Researcher: This nanobody covers a helical face of the bacterial twitching motility protein PilT, along with a neighbouring strand near the target's C-terminus.

The target is: MSGLTYDTGALIAAEANDRLLWSLHSAALTHGIVPTVPAGVLGEVWRGGPQHNLSRALKGCRIEPLVESRARAIGVLAASSGLDDTVDLAVTEGALRRGDAVVTSNRSDIELAAGGQRIVIHDV

The starting nanobody is: EVQLVESGGGLVQAGESLRLSCAASGSISNILLVGWYRQPPGKQREGVAAITFDGKTDYAESVKGRFAISKANAKNTVYLQMNSLRPEDTAVYYCKVYSLTADYWGQGTQVTVSS

A model of the two together, with the target as the first chain:
Amino acid sequence: MSGLTYDTGALIAAEANDRLLWSLHSAALTHGIVPTVPAGVLGEVWRGGPQHNLSRALKGCRIEPLVESRARAIGVLAASSGLDDTVDLAVTEGALRRGDAVVTSNRSDIELAAGGQRIVIHDV
Amino acid sequence: EVQLVESGGGLVQAGESLRLSCAASGSISNILLVGWYRQPPGKQREGVAAITFDGKTDYAESVKGRFAISKANAKNTVYLQMNSLRPEDTAVYYCKVYSLTADYWGQGTQVTVSS
């Protein structure tokens, strides 16, 4: 079942109260979708709060921990794509596995990490 | 491949109205929202209005009160009613569909508001 995976740019947009991001996020929740945030993405944006808009967005999301099986899958994708950015790879690996669209401000990084595999991207 | 087709653009005088249409060439499943964007000459593309699958609307401050986004009874058409047009509304207007399975842009329709 298709869903959404948020990259760091999506969460930055949420904290900045970006209208497009919030319209998309709210529509997703109303549609019954819980967006996935890889834990590394959270680590890139969380600074101890208060970050009110980010905190609100995260309440509607599922945080995906970086457990060993995920780390190994990320490593396989790194080998095939030639990239070493663990966070971009985690976003891309998870989205490919779940059949998710990726919400990102950096389409080219996600496309490179996908290594020619089809991935739906929603720019923010 | 589904395509979005914008129509209704043209040349008008300041203070006049236009109604833009965005129609899909085929079926699009799992639409979350549809947005209208515009690119003024020499400027970056900017968001204008959005409507969610369940009918909620949002607008840029610069068009609030003058523009209205709506969905037709036909399931695949979204409109942008543009009233009280100003020269600064001159731009290519694009629609964009956000779905769970694909991300679609239209080719754009030119709106030119003179004097």
């Amino acid at each position: 079942m298709s869903g959404l995976t948020y990259d760091t740019g999506a969460l930055i947009a949420a904290e900045a109260n970006d209208r497009l991001l919030w319209s998309l996020h709210s529509a997703a929740l109303t549609h019954g979708i819980v967006p996935t945030v890889p834990a590394g993405v959270l680590g890139e944006v969380w600074r101890g709060g208060p970050q009110h808009n980010l905190s609100r967005a995260l309440k509607g999301c599922r945080i995906e921990p970086l457990v060993e099986s995920r780390a190994r899958a990320i490593g396989v994708l790194a080998a095939s794509s030639g990239l070493d950015d663990t966070v971009d790879l985690a976003v891309t690996e998870g989205a490919l596995r779940r059949g998710d669209a990726v919400v990102t401000s950096n389409r080219s990084d996600i496309e490179l990490a996908a290594g020619g595999q089809r991935i739906v991207i929603h720019d923010v | 491949e589904v395509q979005l087709v914008e129509s209704g653009g043209g040349l008008v005088q300041a203070g006049e109205s236009l109604r833009l249409s965005c129609a899909a060439s085929g079926s699009i499943s799992n639409i979350l929202l549809v947005g209208w964007y515009r690119q003024p000459p020499g400027k970056q593309r900017e968001g204008v209005a959005a409507i969610t699958f369940d009918g909620k609307t949002d607008y840029a401050e610069s068009v609030k009160g003058r523009f209205a986004i709506s969905k037709a009874n036909a399931k695949n058409t979204v409109y942008l009613q543009m009233n009280s047009l100003r020269p600064e509304d001159t731009a290519v207007y694009y629609c964009k569909v956000y779905s769970l399975t694909a991300d679609y842009w239209g080719q754009g329709t030119q709106v030119t508001v003179s004097s």

Modeller: All structures and binding effects here are computed, not measured. Numbering is sequential along each chain. Mutations are always in the binder, and the residues they touch are the target's. Each variant is compared with its parent, the best design so far.

Researcher: In CDR2, Thr52 rests on the target's Ala27 and Asp58 forms a salt bridge with Arg19. For tighter binding, is Thr52 to Val with Asp58 to Ala worth synthesizing?

Modeller: No, predicted binding is far weaker. Val52 still meets Ala27, but Ala58 cannot pair with Arg19, a plausible cost. The binder's Thr101 also loses its backbone hydrogen bond to Arg118.

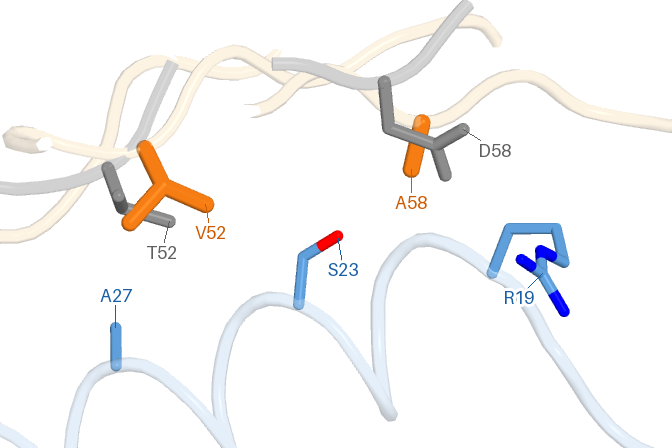
Thr52 to Val and Asp58 to Ala beside Arg19, Ser23 and Ala27, with old side chains gray, new ones orange and target residues blue. Each close-up shows one of several predicted models, with close polar atoms joined by dashes; a bond that most other predictions lack is treated as absent in the text.

Researcher: Leu33 in CDR1 lies against Ser23 and Leu24, Asp54 grazes Thr30, and Ser99 in CDR3 makes a backbone hydrogen bond to His122. What would you anticipate from Leu33 to Tyr, Asp54 to Thr and Ser99 to Gln?

Modeller: A steep predicted decline, with no reliable binding arrangement. Tyrosine may be too bulky against the helix, though the mutations cannot be separated.

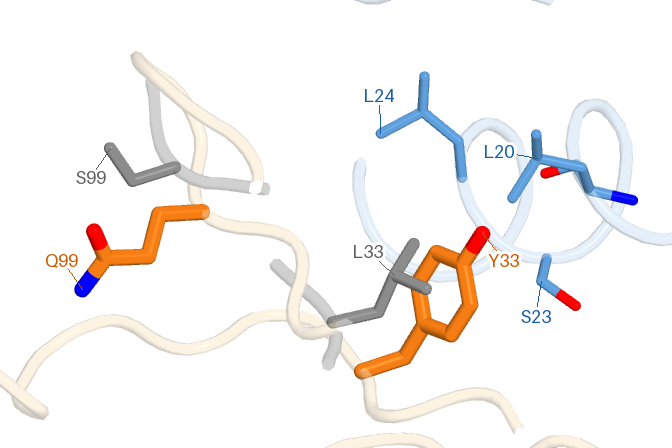
Leu33 to Tyr and Ser99 to Gln, with the target's Leu20, Ser23 and Leu24.

Researcher: In CDR3, Thr101 bonds through its backbone to Arg118. Asp103 pairs with Arg107 and touches Ile121 and His122, near the like-charged Asp123. Which way would Thr101 to Glu with Asp103 to Glu move binding?

Modeller: Upward, by prediction, so this becomes the parent. Glu103 keeps the salt bridge, Glu101 gives up the hydrogen bond, and the binder's Leu32 and Leu100 gain contacts near the target's N-terminus. Glutamate's longer reach may let the loop settle better.

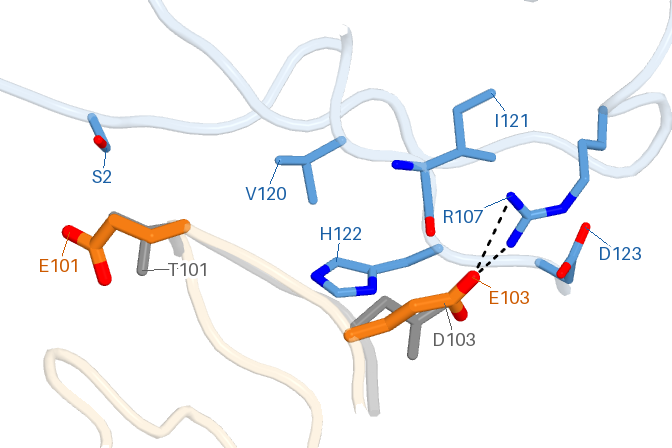
Asp103 to Glu and Thr101 to Glu, with the target's Ser2, Arg107, His122 and Asp123.

Researcher: In CDR1, Asn30 touches His31, while Leu32 nestles against Leu4, Leu24, Ala27 and His31. Is Asn30 to Leu with Leu32 to Phe worth making?

Modeller: No, it probably binds far worse. Leu30 reaches Met1 and Phe32 moves toward Leu20 and Ser23 as the binder shifts, pulling its Leu33 and Tyr98 off Leu24. The ring may not fit the leucine's space.

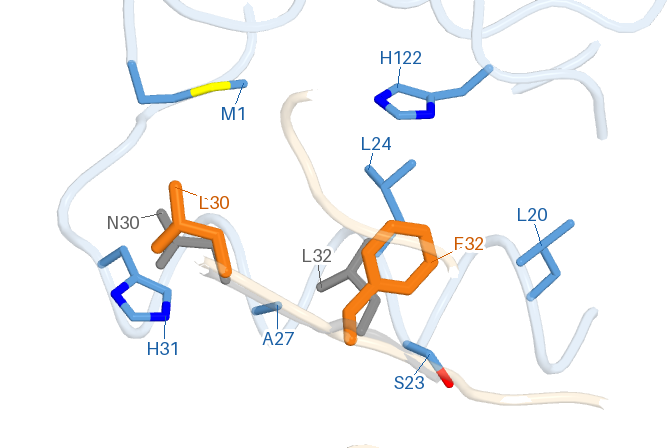
Leu32 to Phe and Asn30 to Leu near the target's Met1, Leu24 and His31, with the old binder laid onto the new pose.

Researcher: Tyr98 in CDR3 covers Leu20, Leu24 and His122, next to Ser99's backbone bond. What would you expect from Tyr98 to Arg with Ser99 to Asp?

Modeller: A large predicted loss, and no dependable placement on the target. Charges may be poorly tolerated beside those leucines.

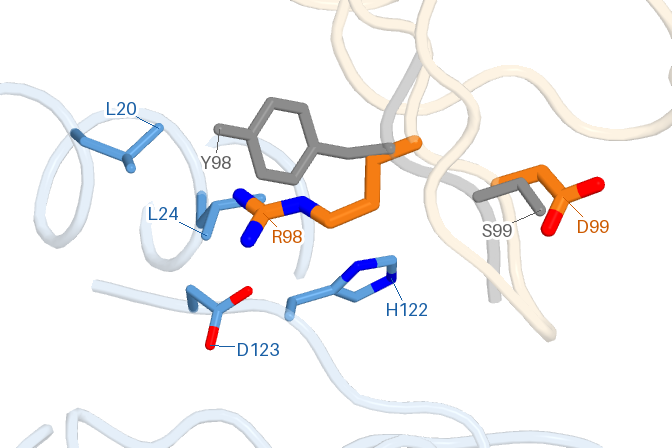
Tyr98 to Arg and Ser99 to Asp laid onto the parent's pose, near the target's Leu20, Leu24 and His122.

Researcher: Asp58 pairs with Arg19, and Leu100 in CDR3 contacts Ser2, Gly3, Leu4 and the target's Ile33. Where would Asp58 to Glu with Leu100 to Lys take binding?

Modeller: Sharply downward in the prediction. Glu58 retains the salt bridge, but Lys100 leaves the N-terminal residues for His31 and Ile33, and the binder's Leu32 loses Leu4 and Ala27. Disrupted hydrophobic packing is a likely cause.

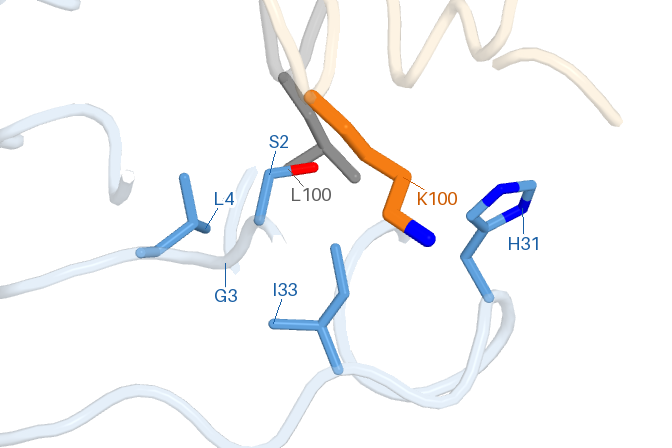
Leu100 to Lys, with the target's Ser2, Leu4, His31 and Ile33.

Researcher: Phe53 in CDR2 lies across Ala27, Thr30 and His31, and Tyr98 across Leu20, Leu24 and His122. Is Phe53 to Gln with Tyr98 to Ser worth synthesizing?

Modeller: Yes, predicted binding improves, making it the new parent. Gln53 has no stable contact and Ser98 keeps only His122. However, the framework's Tyr37 now touches Leu20, the binder's Lys96 bonds to Asp123's backbone, and Glu103 meets His122. A smaller residue 98 may let CDR3 approach the strand.

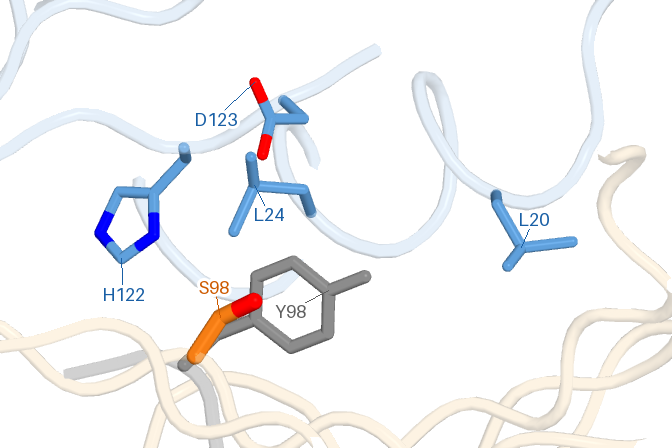
Tyr98 to Ser, with the target's Leu20, Leu24, His122 and Asp123.

Researcher: From there, Gln53 is free, Tyr59 in CDR2 brushes Arg19, and Ser98 touches His122. What do you anticipate from Gln53 to Phe, Tyr59 to Gly and Ser98 to Asn?

Modeller: A predicted improvement, so this is carried forward. Phe53 regains its helix contacts, and Asn98's amide adds a hydrogen bond to His122. Either could help, while Gly59 remains peripheral.

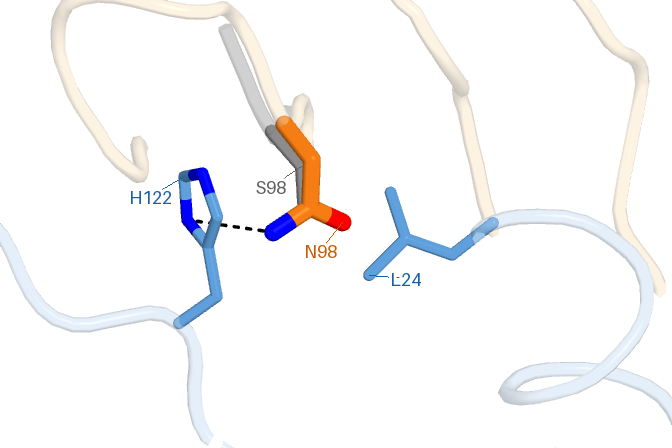
Ser98 to Asn, with the target's Leu24 and His122.

Researcher: Asp54 only grazes Thr30, and Leu100 now just skims Ser2, His31, Ile33 and Val120. Which way does binding go with Asp54 to Gly and Leu100 to Ala?

Modeller: The prediction is steeply downward. Gly54 holds no contact, Ala100 only brushes Ser2, and the binder's Phe53 slips off Ala27. These modest changes hardly explain so large a drop.

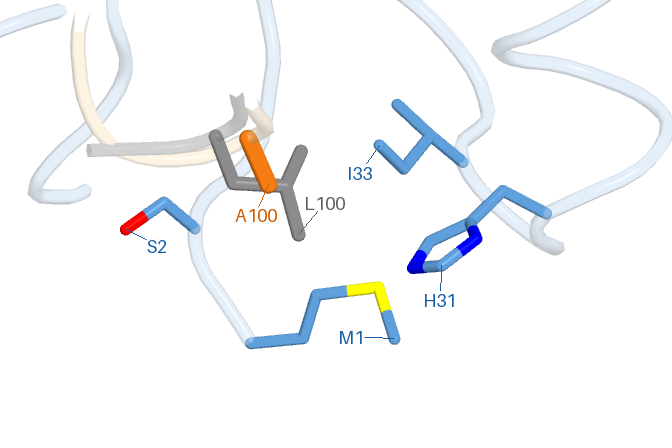
Leu100 to Ala, with the target's Ser2, His31 and Ile33.

Researcher: Phe53 is back on Ala27, Thr30 and His31, while nearby Lys56 has no lasting contact. Is Phe53 to Ser with Lys56 to Asp worth making?

Modeller: No, expected binding is much weaker. Ser53 scarcely reaches His31 and Asp56 finds no partner. Losing the ring probably costs packing, although an earlier variant improved without it, so the charge reversal may matter too.

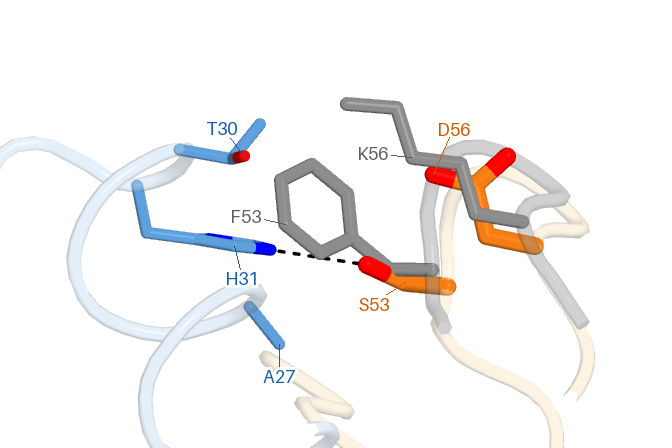
Phe53 to Ser and Lys56 to Asp, with the target's Ala27, Thr30 and His31.

Researcher: Leu32 sits on Leu24, Ala27 and His31, Asp58 pairs with Arg19, and Leu100 touches lightly. What would follow from Leu32 to Val, Asp58 to Thr and Leu100 to Thr?

Modeller: A major predicted decline, without a trustworthy docked position. Shortening both leucines while removing the acid may leave too little grip on the helix.

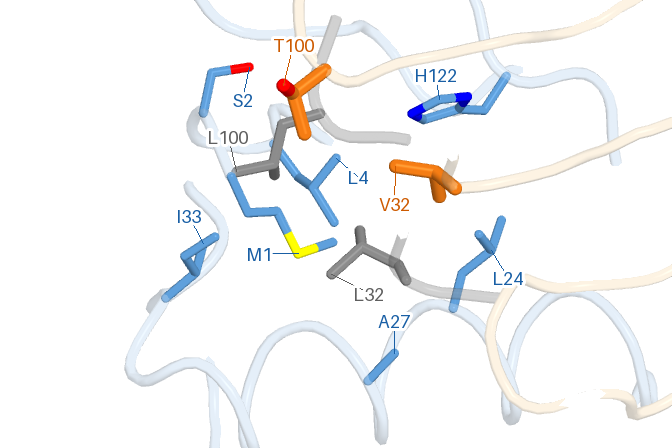
Leu32 to Val and Leu100 to Thr, with the target's Leu4, Leu24, Ala27 and Ile33.

Researcher: Asn98 and the backbone of Ser99 both hydrogen-bond to His122. In what direction would Asn98 to Arg with Ser99 to Ala move binding?

Modeller: Far downward, as modelled, and no convincing complex emerges. Alanine can still make backbone bonds, so suspicion falls on the long, charged arginine, also present in the earlier poor variant at this site.

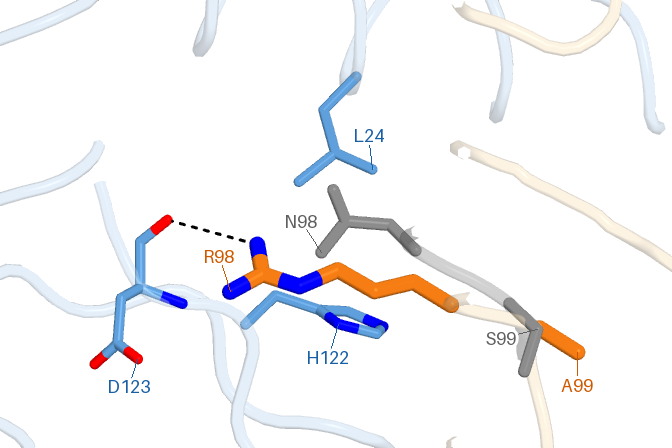
Asn98 to Arg and Ser99 to Ala, with the target's Leu24, His122 and Asp123.

Researcher: Asn30 now has no steady partner, Thr52 touches Ala27, and Phe53 lies beside it on the helix. Is Asn30 to Phe, Thr52 to Met and Phe53 to Trp worth synthesizing?

Modeller: No, it probably binds far worse, and its placement is uncertain. Enlarging all these side chains may crowd the helix.

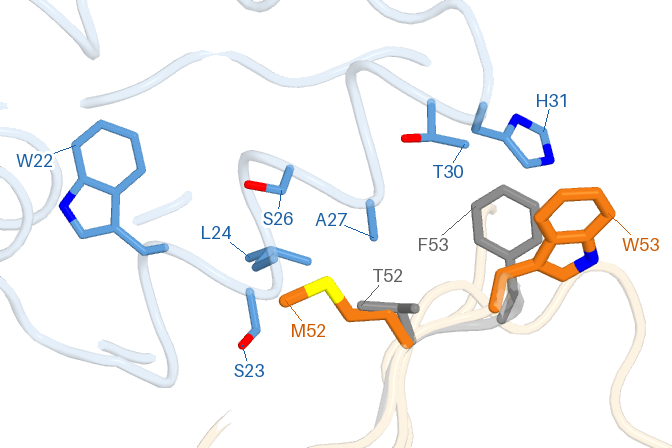
Phe53 to Trp and Thr52 to Met laid onto the parent's pose, near the target's Ser23, Ala27, Thr30 and His31.

Researcher: Glu101 and Ala102 skim the region around Val120. Glu103 pairs with Arg107, touches His122 and bonds to Asp123's backbone. What would you expect from Glu101 to Asp, Ala102 to Ile and Glu103 to Ile?

Modeller: A large predicted decline. Asp101 gains a backbone bond to Arg118, Ile102 stays marginal, and Ile103 rests on Val120 and His122. That packing apparently cannot replace glutamate's salt bridge and hydrogen bond.

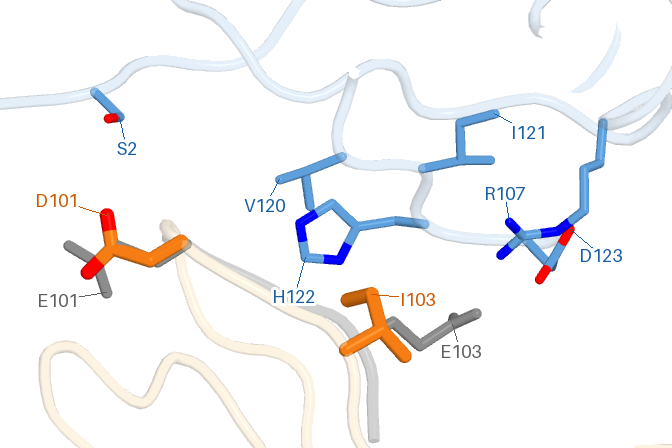
Glu103 to Ile and Glu101 to Asp, with the target's Arg107, Val120, His122 and Asp123.

Researcher: Leu33 lies on Ser23 and Leu24, and Leu100 remains at the edge. Which way would Leu33 to His with Leu100 to Ser move binding?

Modeller: Downward in the prediction, though not drastically. His33 keeps the packing and hydrogen-bonds to Ser23 and Leu20's backbone, while Ser100 just brushes Ser2. The new bonds may not repay burying a polar ring or trimming Leu100.

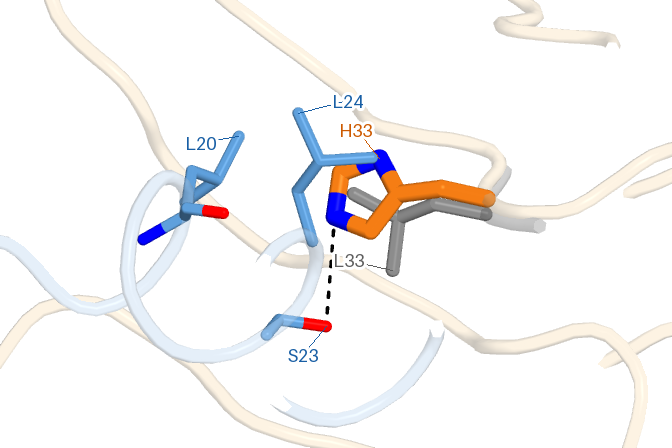
Leu33 to His, with the target's Leu20, Ser23 and Leu24.

Researcher: With Leu33 on that same patch and Asp58 paired to Arg19, is Leu33 to Tyr with Asp58 to Glu worth making?

Modeller: No, predicted binding falls heavily, with no credible pose. Both variants containing Tyr33 behave this way, whereas Glu58 formed its salt bridge earlier, which suggests tyrosine is too large.

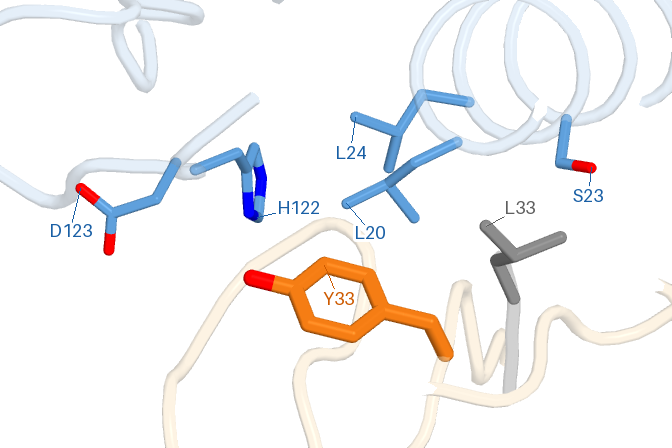
Leu33 to Tyr, with the target's Leu20, Ser23 and Leu24.

Researcher: Leu100 lightly contacts Ser2 and Ile33, among others, and Glu103 links Arg107 with the strand. What do you anticipate from Leu100 to Lys with Glu103 to Asp?

Modeller: A severe predicted decline. Lys100 bonds through its backbone to Ser2, and the binder's Lys96 pairs with Asp123. Asp103 keeps Arg107 but loses the strand contacts, perhaps through shorter reach. The binder's Leu32 also leaves Ala27, as it did with Lys100 before.

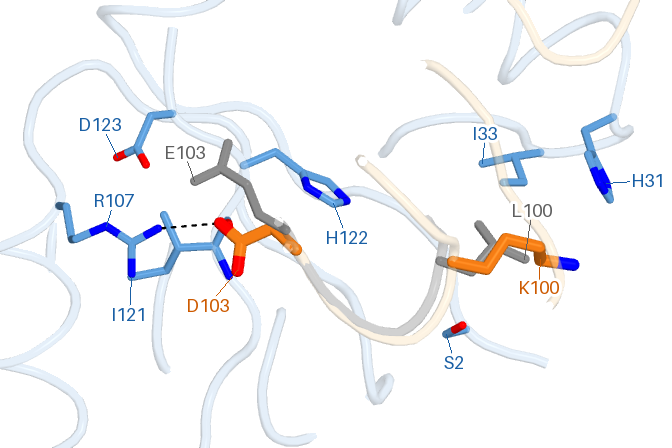
Glu103 to Asp and Leu100 to Lys, with the target's Ser2, Ile33, Arg107 and Asp123.

Researcher: Ala50 in CDR2 scarcely touches Leu20 and Ser23, while Phe53 covers Ala27, Thr30 and His31. Where would Ala50 to His with Phe53 to Asn take binding?

Modeller: Far downward, by prediction. His50 hydrogen-bonds to Ser23 and Asn53 to Ala27's backbone, but the binder's Tyr37 loses Leu20 and Lys96 loses Asp123. Added bulk at position 50 may displace its neighbours.

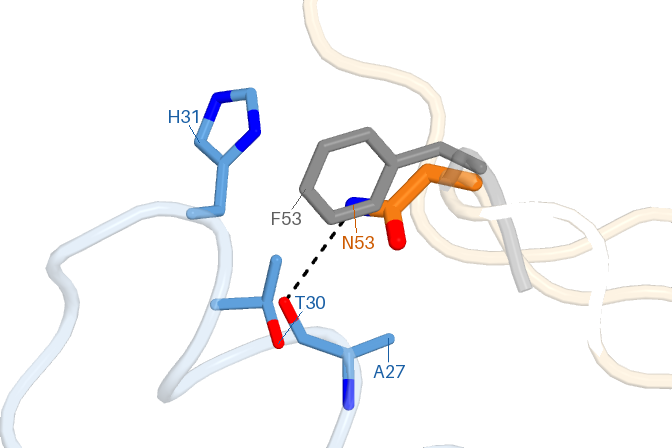
Phe53 to Asn, with the target's Ala27, Thr30 and His31.

Researcher: Phe53 rests on the helix, Asn98 bonds to His122, and Glu101 grazes Arg118 and Val120. Is Phe53 to Val, Asn98 to Phe and Glu101 to Thr worth synthesizing?

Modeller: No, it probably binds much worse. Val53 and Thr101 make only glancing contact. Phe98 touches Leu24 and His122, but the binder's Lys96 and Glu103 lose their bonds to Asp123's backbone. As with tyrosine, a large ring may hold CDR3 off the strand.

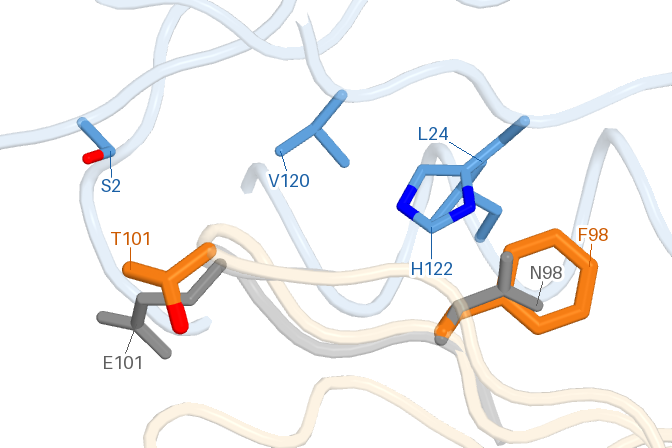
Asn98 to Phe and Glu101 to Thr, with the target's Ser2, Leu24, Val120 and His122.

Researcher: Which design is best overall?

Modeller: The current parent, carrying Tyr59 to Gly, Tyr98 to Asn, Thr101 to Glu and Asp103 to Glu. It is predicted to bind far better than the start, with a confidently modelled interface.

Its sequence is: EVQLVESGGGLVQAGESLRLSCAASGSISNILLVGWYRQPPGKQREGVAAITFDGKTDGAESVKGRFAISKANAKNTVYLQMNSLRPEDTAVYYCKVNSLEAEYWGQGTQVTVSS

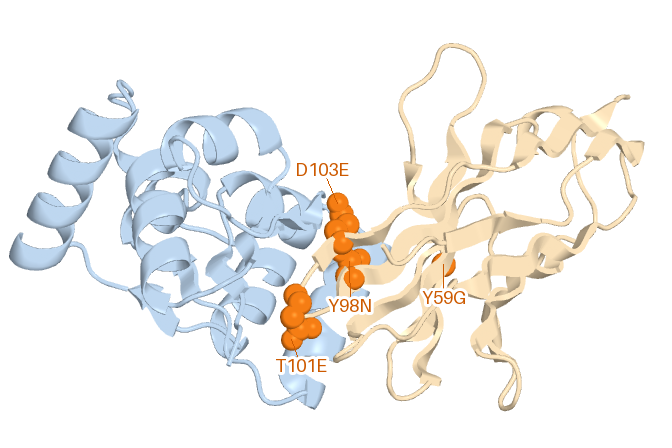
The final complex, with the target pale blue, the binder pale orange and side chains that differ from the start as orange spheres.

Researcher: What does this target want from a binder?

Modeller: Along the target's helix, the predictions favor fitted hydrophobic packing: the binder's Leu32 and Leu33 around Leu24, Tyr37 on Leu20, and Thr52 and Phe53 at Ala27, with Asp58 pairing with Arg19. Along the strand, they favor polar contacts: a compact Asn98 and Ser99's backbone at His122, Lys96 at Asp123's backbone, and a Glu103 long enough to reach both that backbone and Arg107.

Every mutation came with others, so individual effects remain inferences. Still, the predictions favor keeping the binder's Leu100 despite its light contact. They argue against bulky aromatics at binder positions 32 and 33, arginine or large rings at 98, and removing the acids at 58 and 103.